Mutating a minibinder against a HicB family antitoxin

A cysteine sits in a loop of our target, just ahead of a short strand, with a helix bearing two tyrosines close by. This was the site addressed by a 64-residue minibinder, and the target was a HicB family antitoxin from Parasutterella, possibly just one domain of it.

Target sequence: MTVNMLRYKGYEGSVDCDFSDNLLTGRVLGVRCGLVYEAQTLIELQKAFHQTVDDYLAYCKNENISPEKPFSGNLNIRLGSERHQALAAYARKHGIKINDVIRSAIDRFVQE

Starting binder: SITRRDLEISYKVMKNSKKAKKIVKEVLALLESGEIKESDLPRPNRPTLEFKGKTYDLSYFFNQ

Predicted complex (target, then binder):
Amino acid sequence: MTVNMLRYKGYEGSVDCDFSDNLLTGRVLGVRCGLVYEAQTLIELQKAFHQTVDDYLAYCKNENISPEKPFSGNLNIRLGSERHQALAAYARKHGIKINDVIRSAIDRFVQE
Amino acid sequence: SITRRDLEISYKVMKNSKKAKKIVKEVLALLESGEIKESDLPRPNRPTLEFKGKTYDLSYFFNQ
Repeated sequence: MTVNMLRYKGYEGSVDCDFSDNLLTGRVLGVRCGLVYEAQTLIELQKAFHQTVDDYLAYCKNENISPEKPFSGNLNIRLGSERHQALAAYARKHGIKINDVIRSAIDRFVQE
Repeated sequence: SITRRDLEISYKVMKNSKKAKKIVKEVLALLESGEIKESDLPRPNRPTLEFKGKTYDLSYFFNQ
């Protein structure tokens, strides 16, 4: 079951309906600065989302600001004691860091 | 919470919602004049600002 999401240049955007104003609306997710877009059709909404993301990136570039990303690469997970021990043993056996084992496992699972 | 910088970026970048852009402009003016402080800005639990009988809806700043 997939929520209706727009995606562009690594950003996600929501899609909502405003039946009282007969509009489609959305916001760029994962940025603090609150960016919204509106349109009357899905095609126009996608264009408004793309334009909003492009304008945000251009603004950040012009102001020497590092743009916020919805996927930072930082994640807190809870492995449980047993899985944590197995991971540590594997990393030690192969002379690599636990973080690198996790990265490799993810790459293999999602098949790049 | 929302900062003055967050509002400034929103105002300068957002072109596709006149209503949202107007709200941000008015809130920035209140901050500039000192009539409100950053601590008065909405939080996820209270996504609107009330000032002198007017409601400023900044709920779109929060992922819901």

All the structures here were computed, so every effect on binding is a prediction rather than a measurement.

At the outset, the binder's first helix lay against the target's Cys33, Leu35, Tyr56 and Tyr59. The following loop ran along target strand residues Val36 to Glu38, and the binder's tail lay near target Arg27 and Gly34. Each trial made one mutation in the working design, meaning the best design so far.

1. Y60A, in the binder's tail loop, left predicted affinity about the same. The tyrosine had rested against the target's Gly34 and Val36, whereas alanine only grazed Arg27 and Val36. Elsewhere, binder Ser17 and Ala20 picked up contacts with the target strand, while binder Phe61 lost Cys33. Those shifts may have offset the missing ring. Tyr60 stayed.

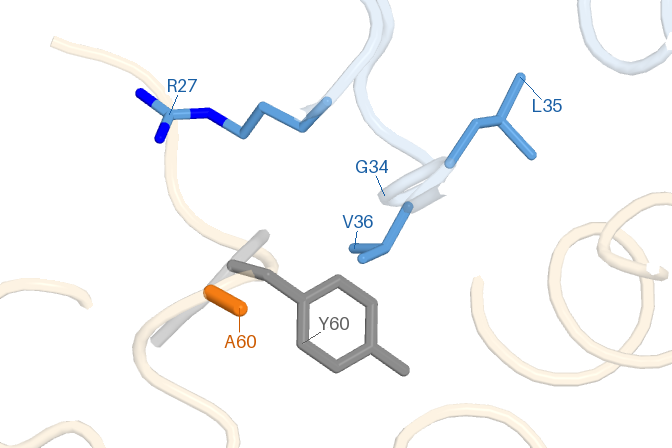
Y60A beside target Arg27, Gly34, Leu35 and Val36, with the old side chain gray, the new one orange and the target's residues blue. The close-ups each come from a single predicted structure, whose polar contacts are dashed; the description keeps to bonds found in a majority of the models.

2. N16Y, in the loop after the binder's first helix, made the modelled interaction stronger. Asparagine had hydrogen-bonded to target Thr52 and the backbone of Ala48. Tyrosine gave up those bonds but kept the contacts with Tyr37 and Ala48 and the backbone pairing with Glu38, and it also reached Gln51. Binder Lys15 lost some packing against Asp55. A broad ring probably covered this surface better than a small amide, and Tyr16 entered the working design.

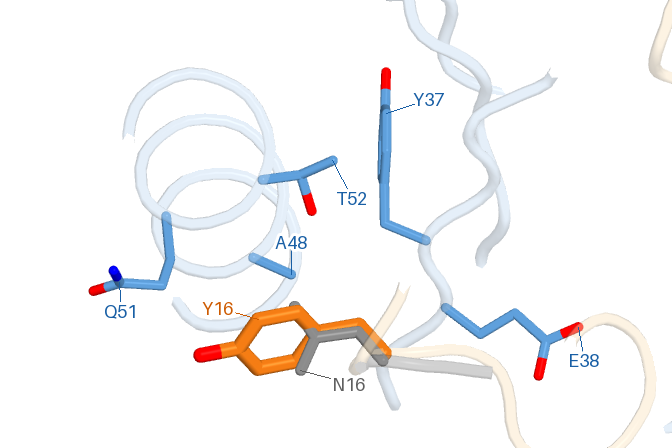
N16Y with target Tyr37, Glu38, Ala48, Gln51 and Thr52.

3. With Q64W, at the very end of the binder, the predicted effect was neutral. Glutamine had only brushed the target's Arg27, and tryptophan did no more, although binder Ala20 gained a contact with Val36. An indole can stack against arginine, but no such pairing took hold here. Gln64 was retained.

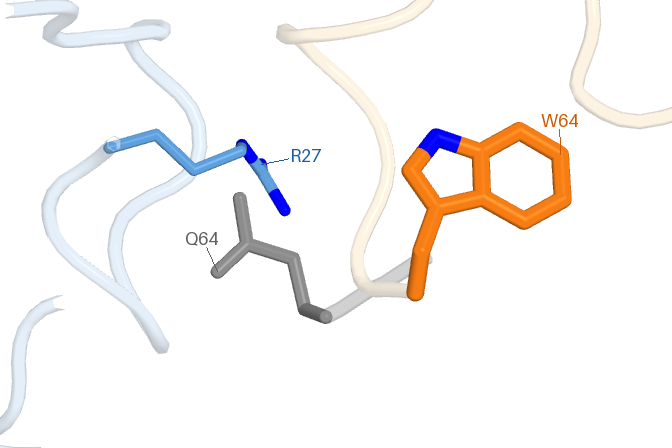
Q64W near target Arg27, with the old binder laid onto the new pose.

4. K15Y, in the binder loop next to Tyr16, decreased predicted affinity. Lysine had formed a salt bridge with Asp55 on the target helix, and the uncharged tyrosine could only lean against that residue. The backbone hydrogen bond from binder Phe62 to target Arg27 also disappeared. An acidic partner seemed better served by a positive charge, so Lys15 remained.

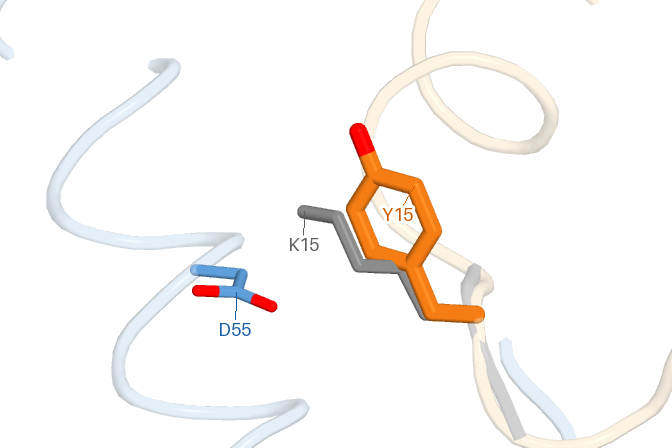
K15Y with target Asp55.

5. V13W, in the binder's first helix, was far inferior by the score. Valine had nestled among the target's Leu35, Asp55, Tyr56 and Tyr59. With tryptophan, the binder could not be placed reliably, so there were no new contacts to interpret. The likely reason was that the space could not hold so large a ring. The working design kept Val13.

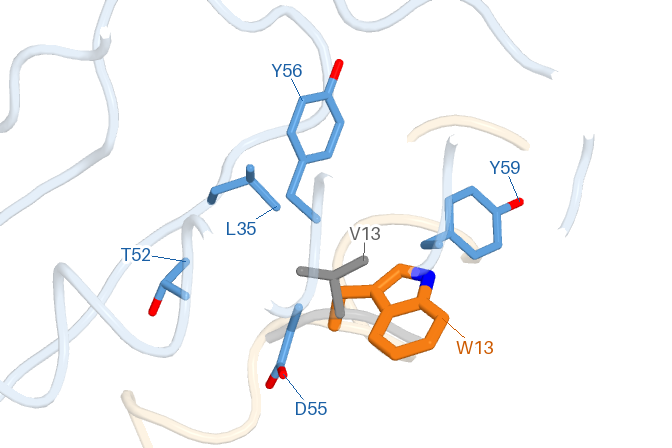
V13W among target Leu35, Thr52, Asp55, Tyr56 and Tyr59.

6. For Y60F, back in the binder's tail, the predicted effect was positive. Both rings lay against target Gly34 and Val36, with a backbone hydrogen bond to Arg27, and the only addition was binder Ala20 meeting Val36. That contact had also appeared in neutral trials, so it was a poor explanation. Perhaps this nonpolar patch preferred a ring without a hydroxyl, whereas alanine had removed both. Phe60 was carried forward.

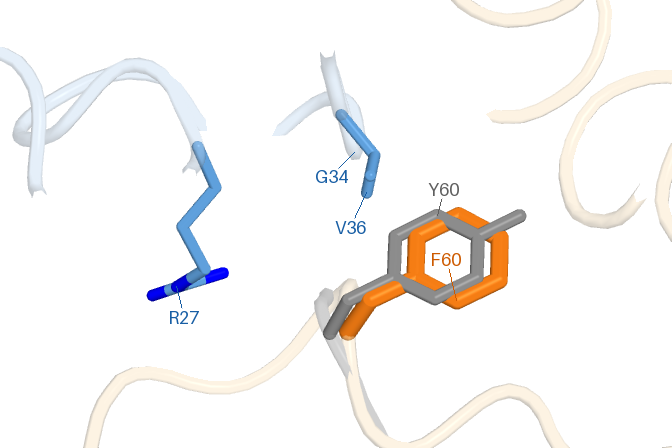
Y60F with target Arg27, Gly34 and Val36.

7. T3Q, near the start of the binder chain, made no real difference to predicted affinity. Threonine had been only marginally in touch with target Arg32, and glutamine found no lasting partner. There was apparently little to lose at this edge of the interface, and Thr3 stayed.

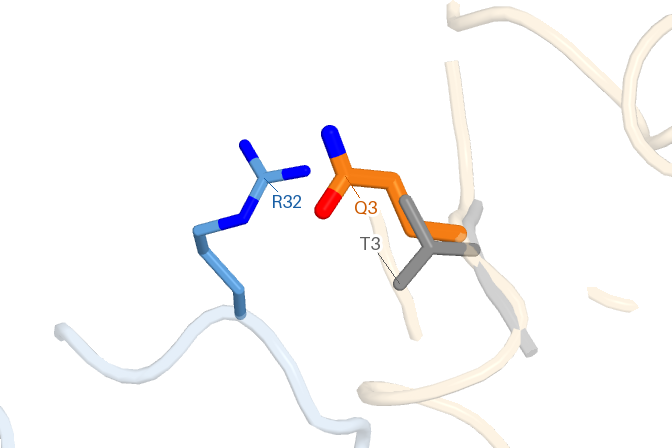
T3Q near target Arg32.

8. The modelled interaction got weaker with D6S, in the binder's first helix. Aspartate had lain against the target's Arg32 and formed a salt bridge with it. Serine, shorter and neutral, touched Cys33 instead. As at position 15, ordinary contact seemed a poor trade for a charge pair. Asp6 was kept.

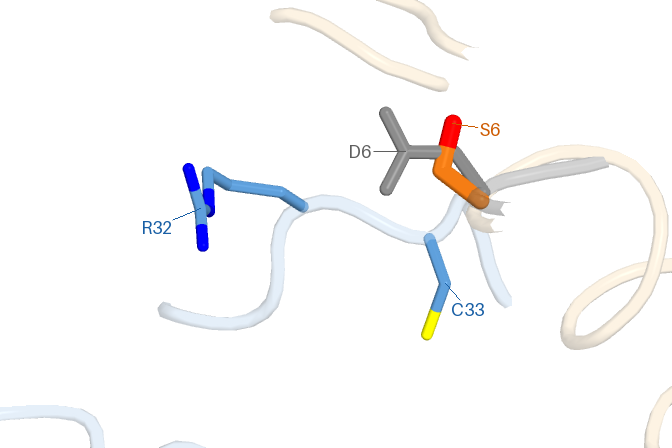
D6S with target Arg32 and Cys33.

9. K12R, further along that helix, was about level by the score. Lysine and arginine both lay against target Tyr59. Each offers an aromatic ring a long chain with a positive tip, which may be why they were interchangeable. The working design retained Lys12.

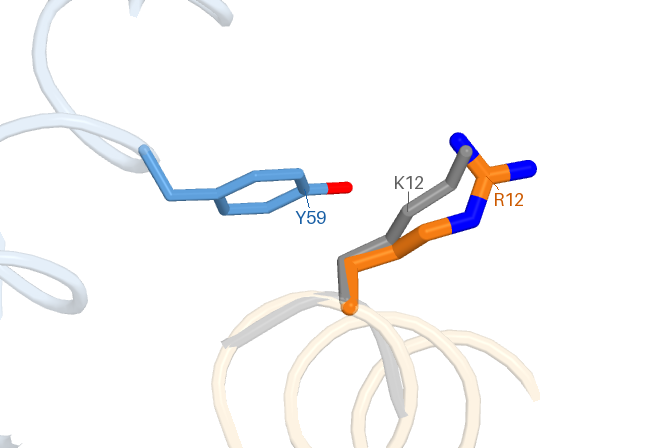
K12R with target Tyr59.

10. S17F, in the binder loop along the target strand, sharply decreased predicted affinity. Serine had contacted Val36 and Glu38, hydrogen-bonding to the latter. Phenylalanine lost that bond while spreading onto Thr25 and Tyr37, and binder Met14 and Ala20 lost their hold on Leu35 and Val36, respectively. A bulky, wholly nonpolar ring beside a glutamate may have unsettled the loop, despite touching more of the target. Ser17 stayed.

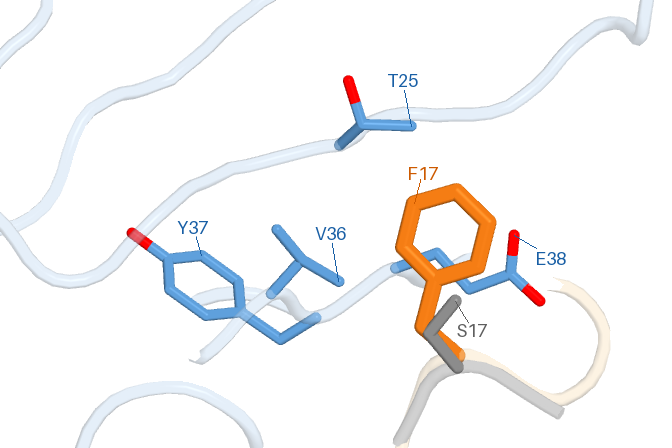
S17F with target Thr25, Val36, Tyr37 and Glu38.

11. Y16W, one position earlier in the binder loop, had a strongly negative predicted effect. Yet tryptophan met the same target residues as tyrosine, namely Tyr37, Ala48 and Gln51, and preserved the backbone bond to Glu38. The contacts did not explain the drop, though the larger double ring may have fitted less comfortably. Tyr16 was retained.

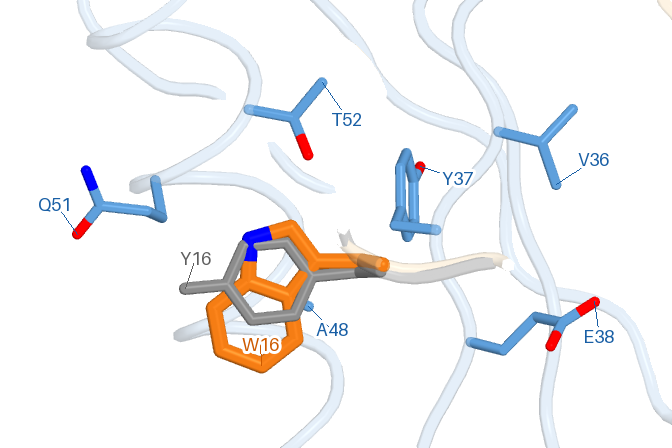
Y16W with target Val36, Tyr37, Glu38, Ala48, Gln51 and Thr52.

12. After F60M, in the binder's tail, the modelled interaction was essentially unchanged. Methionine maintained the contact with target Val36, but not the one with Gly34 or the backbone bond to Arg27. A flexible nonpolar chain apparently served about as well as a ring here. With nothing gained, Phe60 remained.

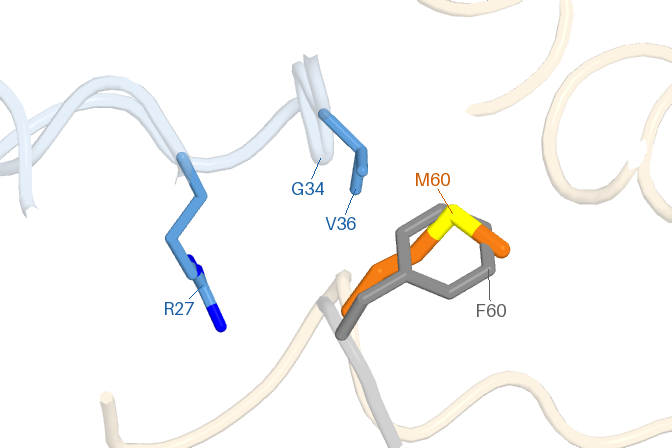
F60M with target Arg27, Gly34 and Val36.

13. F61I, at the next tail position, was inferior by the score. Phenylalanine had covered the target's Cys33 and Gly34, while isoleucine held only Gly34 and added a backbone hydrogen bond to Arg27. Binder Asp6 and Ser10 gained packing against Cys33, but binder Phe60 lost Gly34 and Ala20 lost Val36. Glycine leaves the backbone exposed, and a flat ring probably lay across it better than a branched chain. Phe61 stayed.

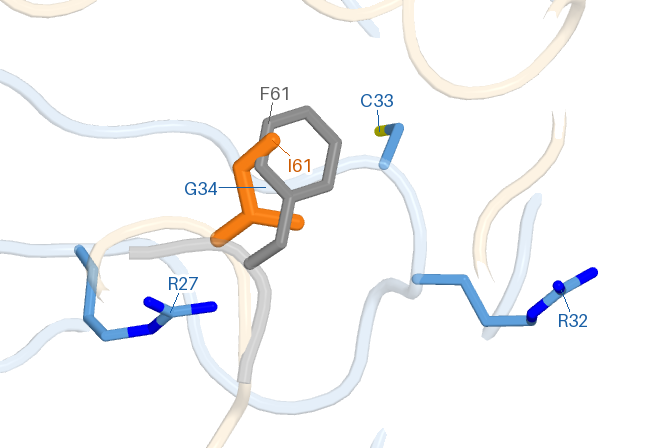
F61I with target Arg27, Arg32, Cys33 and Gly34.

14. V13A, in the binder's first helix, made the modelled interaction much weaker. Alanine still touched the target's Asp55 and Tyr56, but no longer reached Leu35 or Tyr59 as valine had. Taken with the tryptophan result, this suggested a pocket that needed filling but had little room to spare. Val13 was kept.

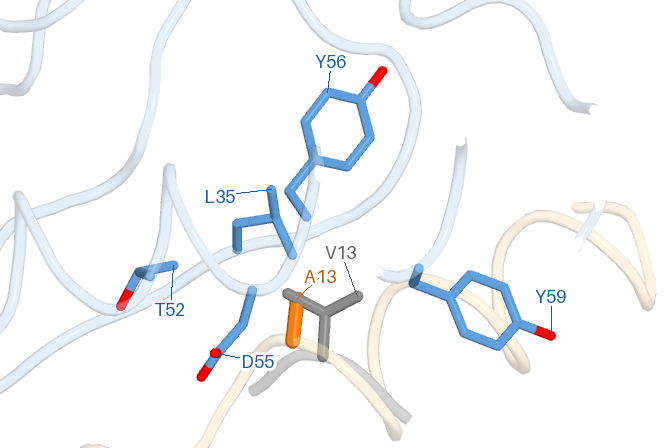
V13A among target Leu35, Thr52, Asp55, Tyr56 and Tyr59.

15. Predicted affinity decreased steeply with M14F, just past that helix. Methionine had lain along the target's Leu35 and Val36, whereas the phenylalanine variant gave no trustworthy model of the complex. Both residues are hydrophobic, so shape was the likelier problem: methionine can bend to follow a strand in ways a rigid ring cannot. Met14 remained.

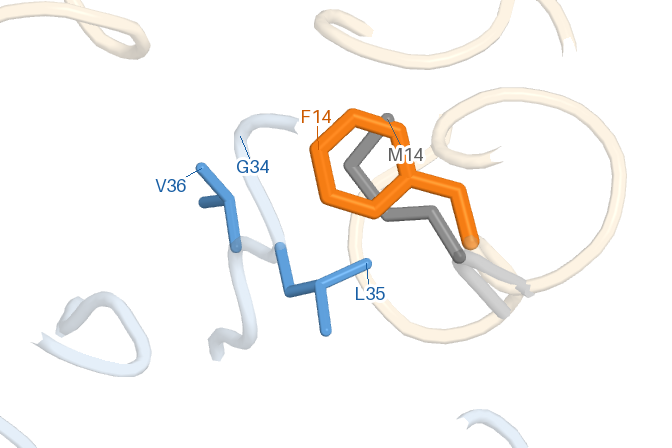
M14F with target Gly34, Leu35 and Val36.

16. The predicted effect of F61L, in the binder's tail, was strongly negative. Like isoleucine, leucine kept target Gly34 and let go of Cys33. Binder Asp6 gained a contact with the cysteine, but binder Met14, Ala20 and Phe60 lost contacts with Leu35, Val36 and Gly34, respectively. Both substitutions thus hinted that the ring helped seat its neighbours as well as itself. Phe61 was retained.

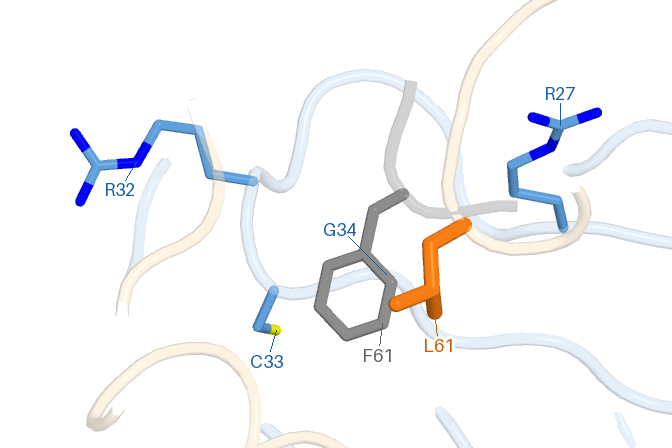
F61L with target Arg27, Arg32, Cys33 and Gly34.

17. S17H, in the binder loop, increased predicted affinity. Histidine kept serine's contacts with target Val36 and Glu38 and added Tyr37. The hydrogen bond to Glu38 vanished, as did binder Ala20's contact with Val36, so those losses alone were unlikely to explain the earlier phenylalanine result. Histidine, however, did not extend to Thr25 or pull binder Met14 off Leu35. Its smaller, polar ring probably suited a spot beside a glutamate, and His17 joined the working design.

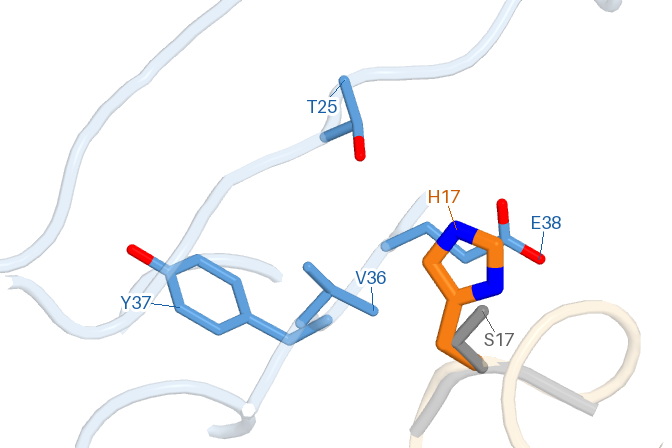
S17H with target Thr25, Val36, Tyr37 and Glu38.

18. V13W, tried again with Phe60 and His17 now in the binder, was far inferior by the score. Valine had still been seated among the target's Leu35, Asp55, Tyr56 and Tyr59, and tryptophan once more left no dependable binding arrangement. The changes elsewhere had apparently made no extra room here. Val13 stayed.

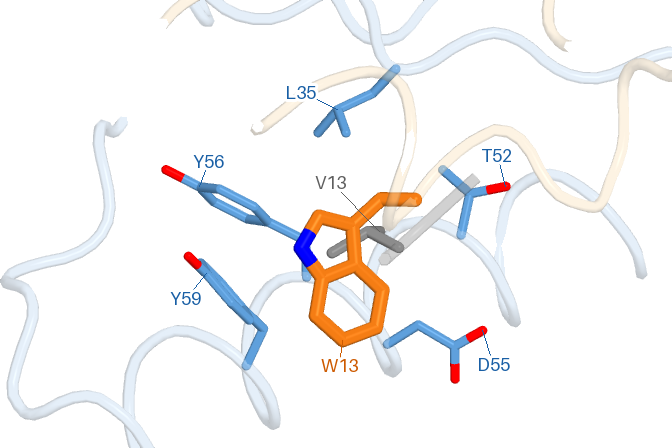
V13W among target Leu35, Thr52, Asp55, Tyr56 and Tyr59.

The best design overall came from trial 17 and carried N16Y, Y60F and S17H. It was far superior to the starting binder by the score, and its interface was predicted with confidence.

Final binder: SITRRDLEISYKVMKYHKKAKKIVKEVLALLESGEIKESDLPRPNRPTLEFKGKTYDLSFFFNQ

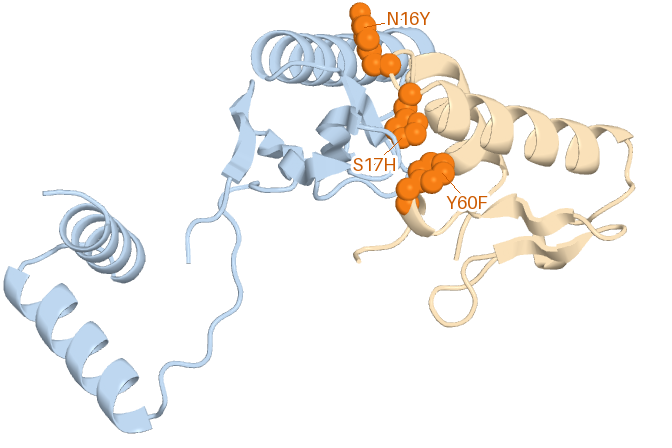
The whole final complex, with the target pale blue, the binder pale orange and the side chains that differ from the start as orange spheres.

So what did this target want from a binder? The predictions favored a closely fitted hydrophobic centre: Val13 between the target's Leu35, Tyr56 and Tyr59, flexible Met14 along Leu35 and Val36, and aromatic Phe61 over Cys33 and Gly34. Along the target strand they favored single rings with some polarity, Tyr16 against Tyr37, Ala48 and Gln51, and His17 beside Glu38. Binder position 60 did best with a nonpolar side chain on Val36, either phenylalanine or methionine.

Around that centre, the models preferred complementary charges, with binder Asp6 facing target Arg32 and binder Lys15 facing target Asp55. Binder positions 3, 12 and 64 were indifferent to the substitutions tried. The changes to avoid, by these predictions, were removing either of those charges, shrinking Val13, replacing Phe61 with a branched chain, and introducing tryptophan at 13 or 16 or phenylalanine at 14 or 17.